The target was the flagellar protein FliJ from Rhodobacterales.

Target sequence: MKDVFTRMKQVSDIMLDAALAELHSIRQQQAGHQKAIEDLRRKKAEIHRLAVASENPIEAILHAETWNAWHQKKIITHNSALAQLNVIAEEAELKARQQFGRQQATQNLQQKQLSAQKSIAQRRAAET

Starting minibinder: PSEEERDIEIMLDALIELARDPGDEEAEEILEEFIERLEASDSPRIREIARIAREVLEEIRRAR

Folding the sequences together gives this model.
Amino acid sequence: MKDVFTRMKQVSDIMLDAALAELHSIRQQQAGHQKAIEDLRRKKAEIHRLAVASENPIEAILHAETWNAWHQKKIITHNSALAQLNVIAEEAELKARQQFGRQQATQNLQQKQLSAQKSIAQRRAAET
Amino acid sequence: PSEEERDIEIMLDALIELARDPGDEEAEEILEEFIERLEASDSPRIREIARIAREVLEEIRRAR
């Protein structure tokens, strides 16, 4: 007879793997937006430094304001995407924890079944 | 998650509860209901999951 609890554990393993893959994908998207924001902030700071160090800082600062407005609009877009991804990530983390709990429970059931089968076999052998 | 995935999760939760407490009549009723739903699925894979779950339910019942 095939061990039915082993097969039930396989089902829970598949469900856990799917939840972890989804969580990983969401975290990769978050990291992409975070990196883009970091790059945009660095470029804003660089533009400001170059403008202040210019021979004509007033004119350079006026030009930098246009570039900085564009960078800030992009930062706002990335932050909006991150806010949505953060909500989705929290849901995916909860699902992954629930699936891990199920995987652990089915593993425990498998071990209990194997221990019970061993005990029964030992008792029957002692009776013969 | 799809509706069938949700049904599998409910079935697994009921199975785990019944295995921990074989006298839990509510868990047994939920488990039977959701096994029946999954046995009626158009998916051969889902029906196989249901078949495995039914074998586990029968094992729990025999051990009581």
């Amino acid at each position: 007879m095939k061990d039915v609890f082993t097969r039930m554990k396989q089902v829970s393993d598949i469900m856990l793997d799917a939840a972890l893959a989804e969580l990983h994908s969401i975290r990769q998207q978050q990291a992409g937006h975070q990196k883009a924001i970091e790059d945009l902030r660095r470029k804003k700071a660089e533009i400001h430094r170059l403008a202040v160090a210019s021979e004509n800082p007033i004119e350079a600062i006026l030009h930098a304001e246009t570039w900085n407005a564009w960078h800030q609009k992009k930062i706002i877009t990335h932050n909006s995407a991150l806010a949505q991804l953060n909500v989705i990530a929290e849901e995916a983390e909860l699902k992954a924890r629930q699936q891990f709990g199920r995987q652990q429970a089915t593993q425990n059931l498998q071990q209990k079944q194997l221990s019970a089968q061993k005990s029964i076999a030992q008792r029957r052998a002692a009776e013969t | 998650p799809s509706e069938e995935e949700r049904d599998i999760e409910i079935m697994l939760d009921a199975l785990i509860e019944l295995a921990r407490d074989p006298g839990d009549e509510e868990a047994e009723e939920i488990l039977e209901e959701f096994i029946e739903r999954l046995e009626a699925s158009d998916s051969p894979r889902i029906r196989e999951i249901a078949r495995i779950a039914r074998e586990v339910l029968e094992e729990i019942r025999r051990a009581r």

All structures and binding outcomes described here were predicted by computation, and none was measured.

## Design 1: E5V/E9A/L12I

Three substitutions were made in the binder's first helix. E5 had formed a salt bridge with target K95, E9 had lain against target M15 and R102 and hydrogen-bonded to Q99, and L12 had touched target M8, M15 and R102. The design ranked worse than the start, and no reliable binding pose emerged. Lost polar contacts or a poorly fitting isoleucine could have been responsible, but the effects could not be separated.

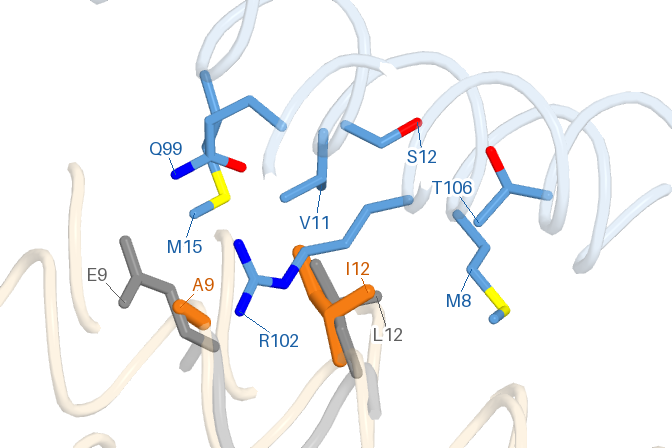
L12I and E9A near target M8, M15, Q99 and R102, with old side chains in gray, new ones in orange and target residues in blue. Throughout, dashed lines are the polar contacts of just the one model drawn; the discussion ignores those that don't recur across predictions.

## Design 2: A19W

Tryptophan replaced binder A19, whose methyl group had rested against target L109. This design ranked far worse than the start and could not be placed on the target with confidence. A site that accommodated alanine probably lacked room for the large indole ring.

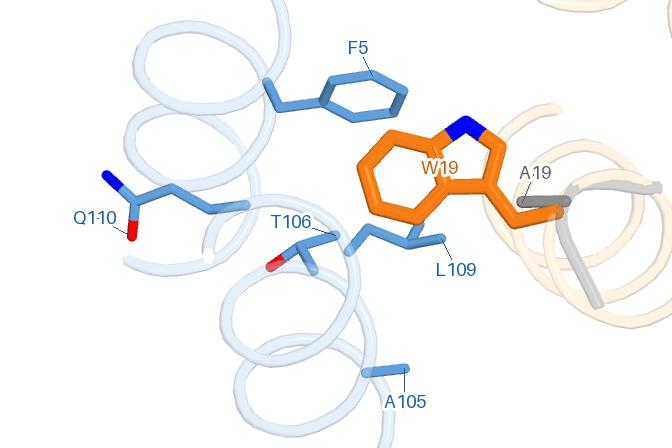
A19W with target F5, A105, T106, L109 and Q110.

## Design 3: E55L

E55, in the binder's third helix, had only grazed target V4 and was changed to leucine. The result ranked worse, with an uncertain pose, so the starting design remained the running best. So faint a contact did not explain the loss, although a charged side chain may have suited this peripheral position more than a hydrophobic one.

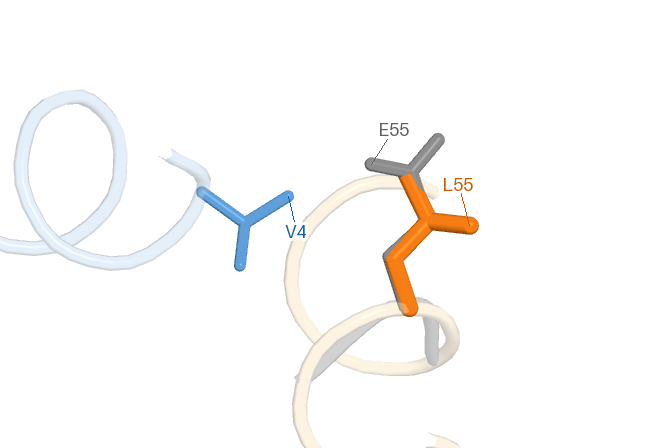
E55L beside target V4.

## Design 4: E9D/L12F

Binder E9, which had touched target M15, Q99 and R102, was shortened to aspartate. L12, which had met target M8, M15 and R102, became phenylalanine. The pair ranked better and became the running best.

D9 kept the hydrogen bond to Q99 and formed a salt bridge with R102. F12 retained the leucine's partners and also reached target V11 and S12. Nearby contacts shifted, with binder A19 moving from target L109 to M8 and binder R20 meeting L109. The ring plausibly filled the largely nonpolar surface more completely, but either substitution could have supplied the gain.

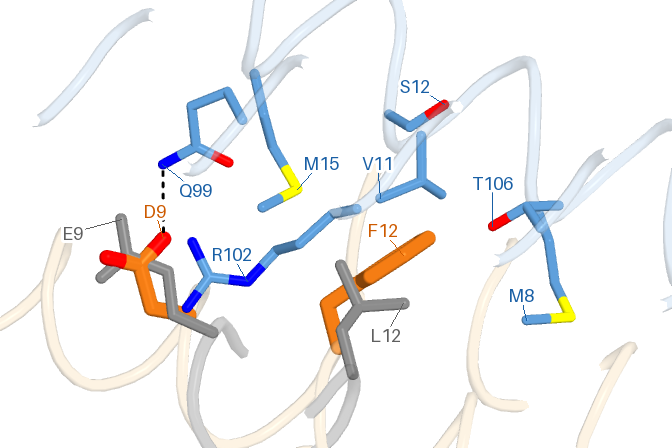
L12F and E9D with target M8, V11, S12, M15, Q99 and R102.

## Design 5: I16A

In the running best, binder I16 lay against target R102. Trimming it to alanine gave a design that ranked worse. A16 only brushed target M8 and L109, and binder V56 lost its contact with M8. The larger side chain had probably provided packing that a methyl group could not replace.

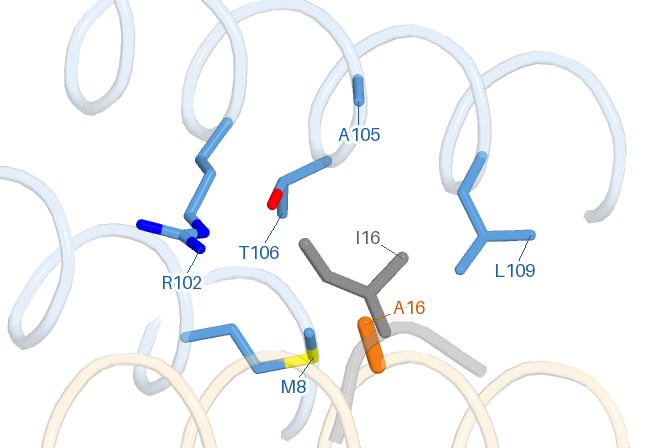
I16A with target M8, R102, A105, T106 and L109.

## Design 6: F12I

Isoleucine was substituted for binder F12, which had spanned target M8, V11, S12, M15 and R102. The design ranked far worse, and its position on the target became uncertain. Hydrophobicity alone was apparently insufficient here. Isoleucine is smaller than phenylalanine and branches close to the backbone, so it probably could not cover the same surface.

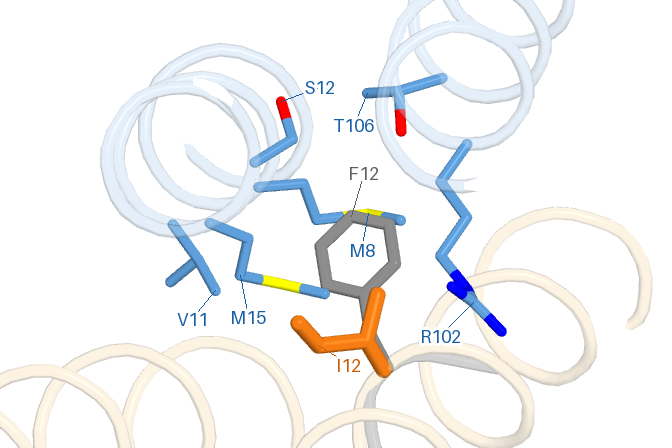
F12I with target M8, V11, S12, M15 and R102.

## Design 7: D13W/I16N

Both substituted binder residues had engaged target R102, D13 through a salt bridge and I16 through packing. The double substitution ranked far worse than the running best and yielded no trustworthy pose. It removed a charge pair and put a polar amide in place of a hydrocarbon side chain, and either change might have been costly.

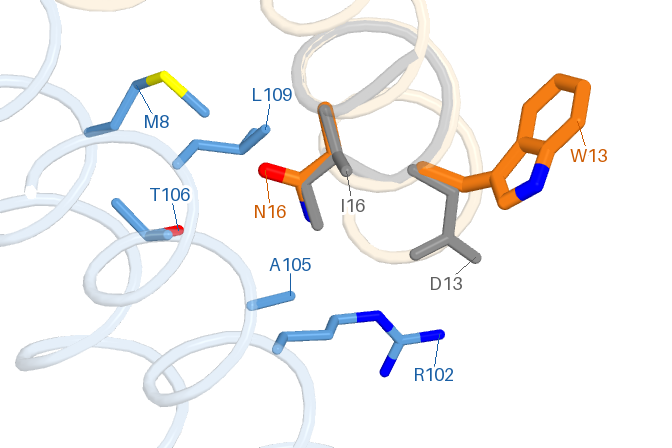
I16N and D13W with target M8, R102, A105, T106 and L109.

## Design 8: D13F

Binder D13, the salt-bridge partner of target R102, was next changed on its own, to phenylalanine. This ranked far worse, again without a dependable pose. Aromatic rings can stack against arginine, but both designs with a ring at position 13 fared badly. The likely reading was that R102 favored a compact, negatively charged partner there.

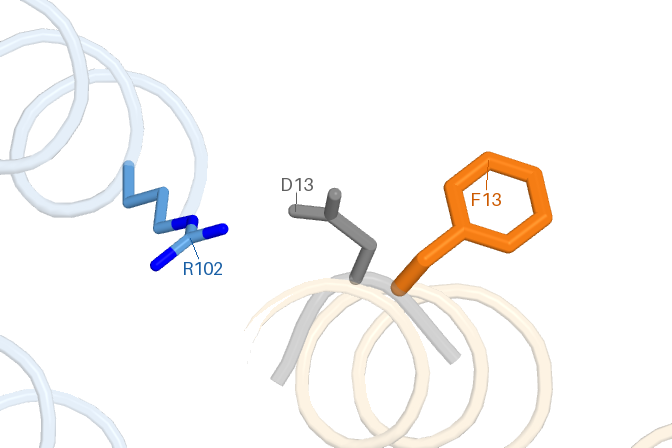
D13F beside target R102.

## Design 9: V56M

V56, in the binder's third helix, had nestled against target V4, R7 and M8. With the longer, more flexible methionine in its place, the design ranked far worse and no convincing complex was predicted. There may have been too little space between the helices for the added length.

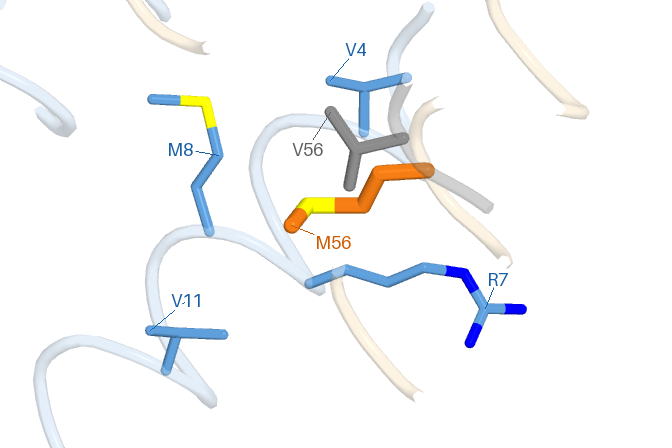
V56M with target V4, R7, M8 and V11.

## Design 10: V56Y

Tyrosine was tried in place of the same binder valine, which had faced target V4, R7 and M8. It too ranked far worse, leaving the pose unresolved. Since a flexible chain and a rigid ring gave similar results, their shared excess of bulk was the likeliest cause.

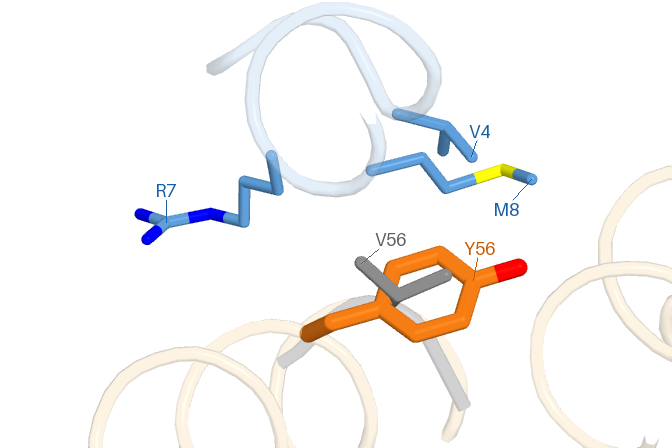
V56Y with target V4, R7 and M8.

## Design 11: V56A

Alanine then replaced binder V56 at its contact with target V4, R7 and M8. The design ranked better, and V56A joined E9D/L12F in the running best.

A56 touched only R7, but contacts changed elsewhere. Binder I16 gained target M8, and binder I49 gained target V11 and M15, while D9 lost its hydrogen bond to target Q99 and F12 lost target M15. A smaller side chain probably let the helices settle more comfortably against the target, consistent with the results for methionine and tyrosine.

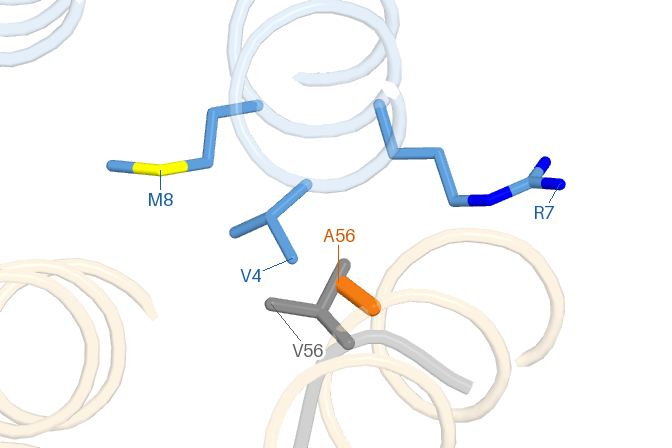
V56A with target V4, R7 and M8.

## Design 12: F34Y

F34, in the binder's second helix, had made no persistent contact with the target. Changing it to tyrosine left the design ranked about the same, and the substitution was not kept. Y34 also stayed clear of the target, so the added hydroxyl presumably had little effect on the interface.

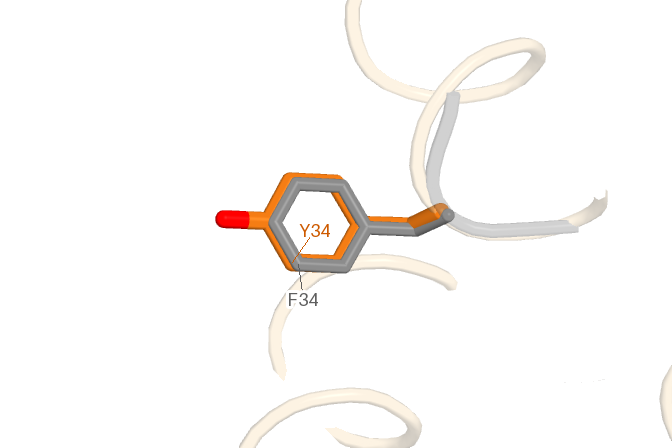
F34Y in the binder, with no target residue near enough to be drawn.

## Design 13: R20E/E55D

Binder R20 had leaned on target L109, and binder E55 by now lay against target R7 and formed a salt bridge with it. With the first reversed in charge and the second shortened, the design ranked about level with the running best, which stood.

E20 kept the L109 contact and added a salt bridge to target K112, D55 preserved both interactions with R7, and binder E48 gained target I14. The new charge pair brought no evident net benefit, perhaps because exposed salt bridges compete with water.

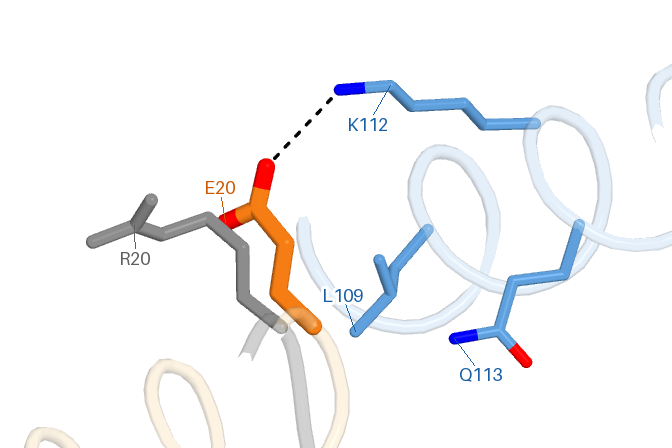
R20E with target L109, K112 and Q113.

## Design 14: D9V/R20H

Valine replaced binder D9, which had packed and paired with target R102, and histidine replaced binder R20, which had touched target L109. Together they ranked worse. The binder adopted a different pose in which neither new residue held a lasting contact. Valine's branched shape or the loss of arginine's long chain beside L109 may have disturbed the fit, but neither was tested alone.

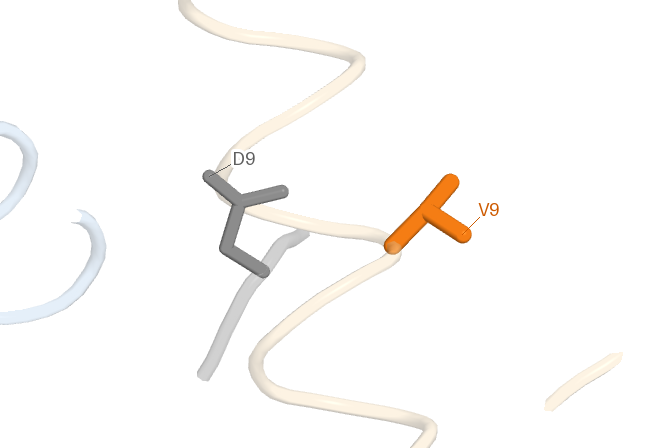
D9V in the binder, with no target residue near enough to be drawn.

## Design 15: D9G

Binder D9 was changed alone to glycine, removing the side chain that had lain against target R102 and formed a salt bridge with it. This design ranked better and was carried forward.

G9 made only glancing contact with target M15 and R102. Binder F12 regained M15, while binder I49 lost it and binder R45 lost target I14. The salt bridge at position 9 was thus dispensable in the model. Glycine usually destabilizes a helix, but here the freed space may have helped F12 seat against M15.

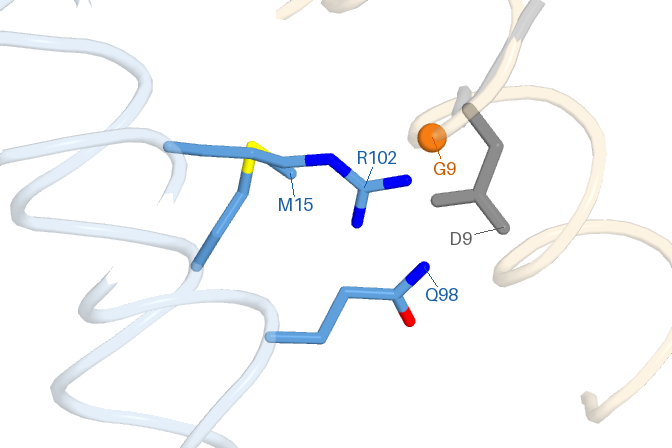
D9G with target M15, Q98 and R102.

## Design 16: E5N

Binder E5 had formed a salt bridge with target K95 while also sitting near the negative charge of target E22. Neutral asparagine ranked about the same, so the glutamate stayed. N5 had no stable contact with the target. Removing an attraction and a repulsion together may have left the balance unchanged.

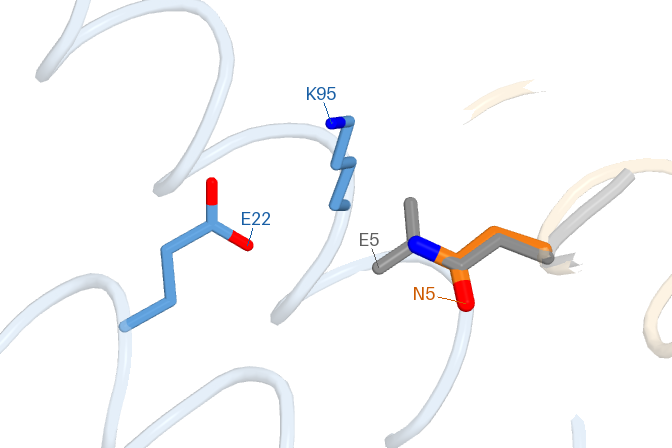
E5N with target E22 and K95.

## Design 17: I8A/E17R/E25P

Binder I8 had rested on target M15, whereas E17 in the first helix and E25 in the second had made no consistent target contact. The triple substitution ranked better and became the running best.

A8 only skimmed M15, and R17 and P25 remained away from the target. Binder R45 gained target I14 and A18, while binder E59 and A63 lost their contacts with target M1. Less bulk at position 8 may have allowed a small adjustment of the pose, and proline near the start of a helix may have steadied the fold. No single substitution could be credited.

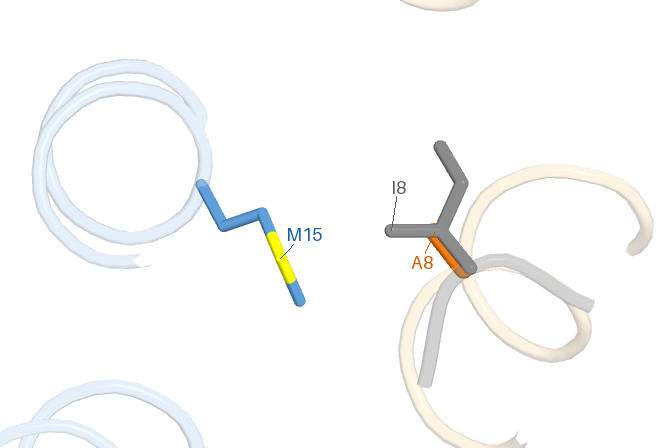
I8A beside target M15.

## The final design

Design 17 was the best overall. It carried I8A/E9G/L12F/E17R/E25P/V56A, ranked far better than the start and had a confidently predicted interface.

Final sequence: PSEEERDAGIMFDALIRLARDPGDPEAEEILEEFIERLEASDSPRIREIARIAREALEEIRRAR

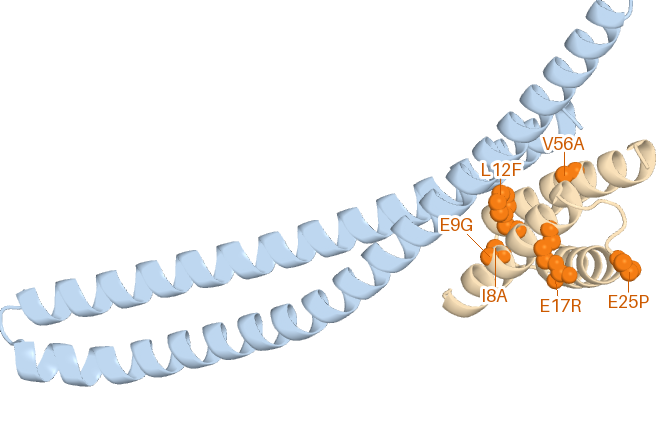
The whole final complex, with the target in pale blue, the binder in pale orange and side chains that differ from the start as orange spheres.

## What the target favored

The predictions favored a binder that laid its first and third helices along the target surface formed by V4, R7, M8, V11, I14 and M15, with R102 alongside. On the first helix, they favored an aromatic ring at position 12, spanning target M8 to M15 and reaching R102, and an aspartate at 13 to pair with R102. Position 16 did better with isoleucine than with alanine, and it joined binder L15 and A19 around target M8.

On the third helix, binder R45, E48 and I49 covered target I14, I52 met target R7, Q10 and V11, and I60 met target V4, although these positions were not varied. An acidic residue at 55 paired with target R7, and glutamate and aspartate appeared to serve similarly.

Small residues were favored at binder positions 56 and 9, and alanine was at least tolerated at 8. The substitutions to avoid, according to the predictions, were bulky side chains at 19 and 56, isoleucine at 12, aromatic rings at 13 and leucine at 55. Gaining or losing a salt bridge at the edges, with target K112 or K95, made little apparent difference. Overall, the predictions favored filling the central nonpolar patch and pairing with the flanking arginines while keeping side chains small where the helices approached closely.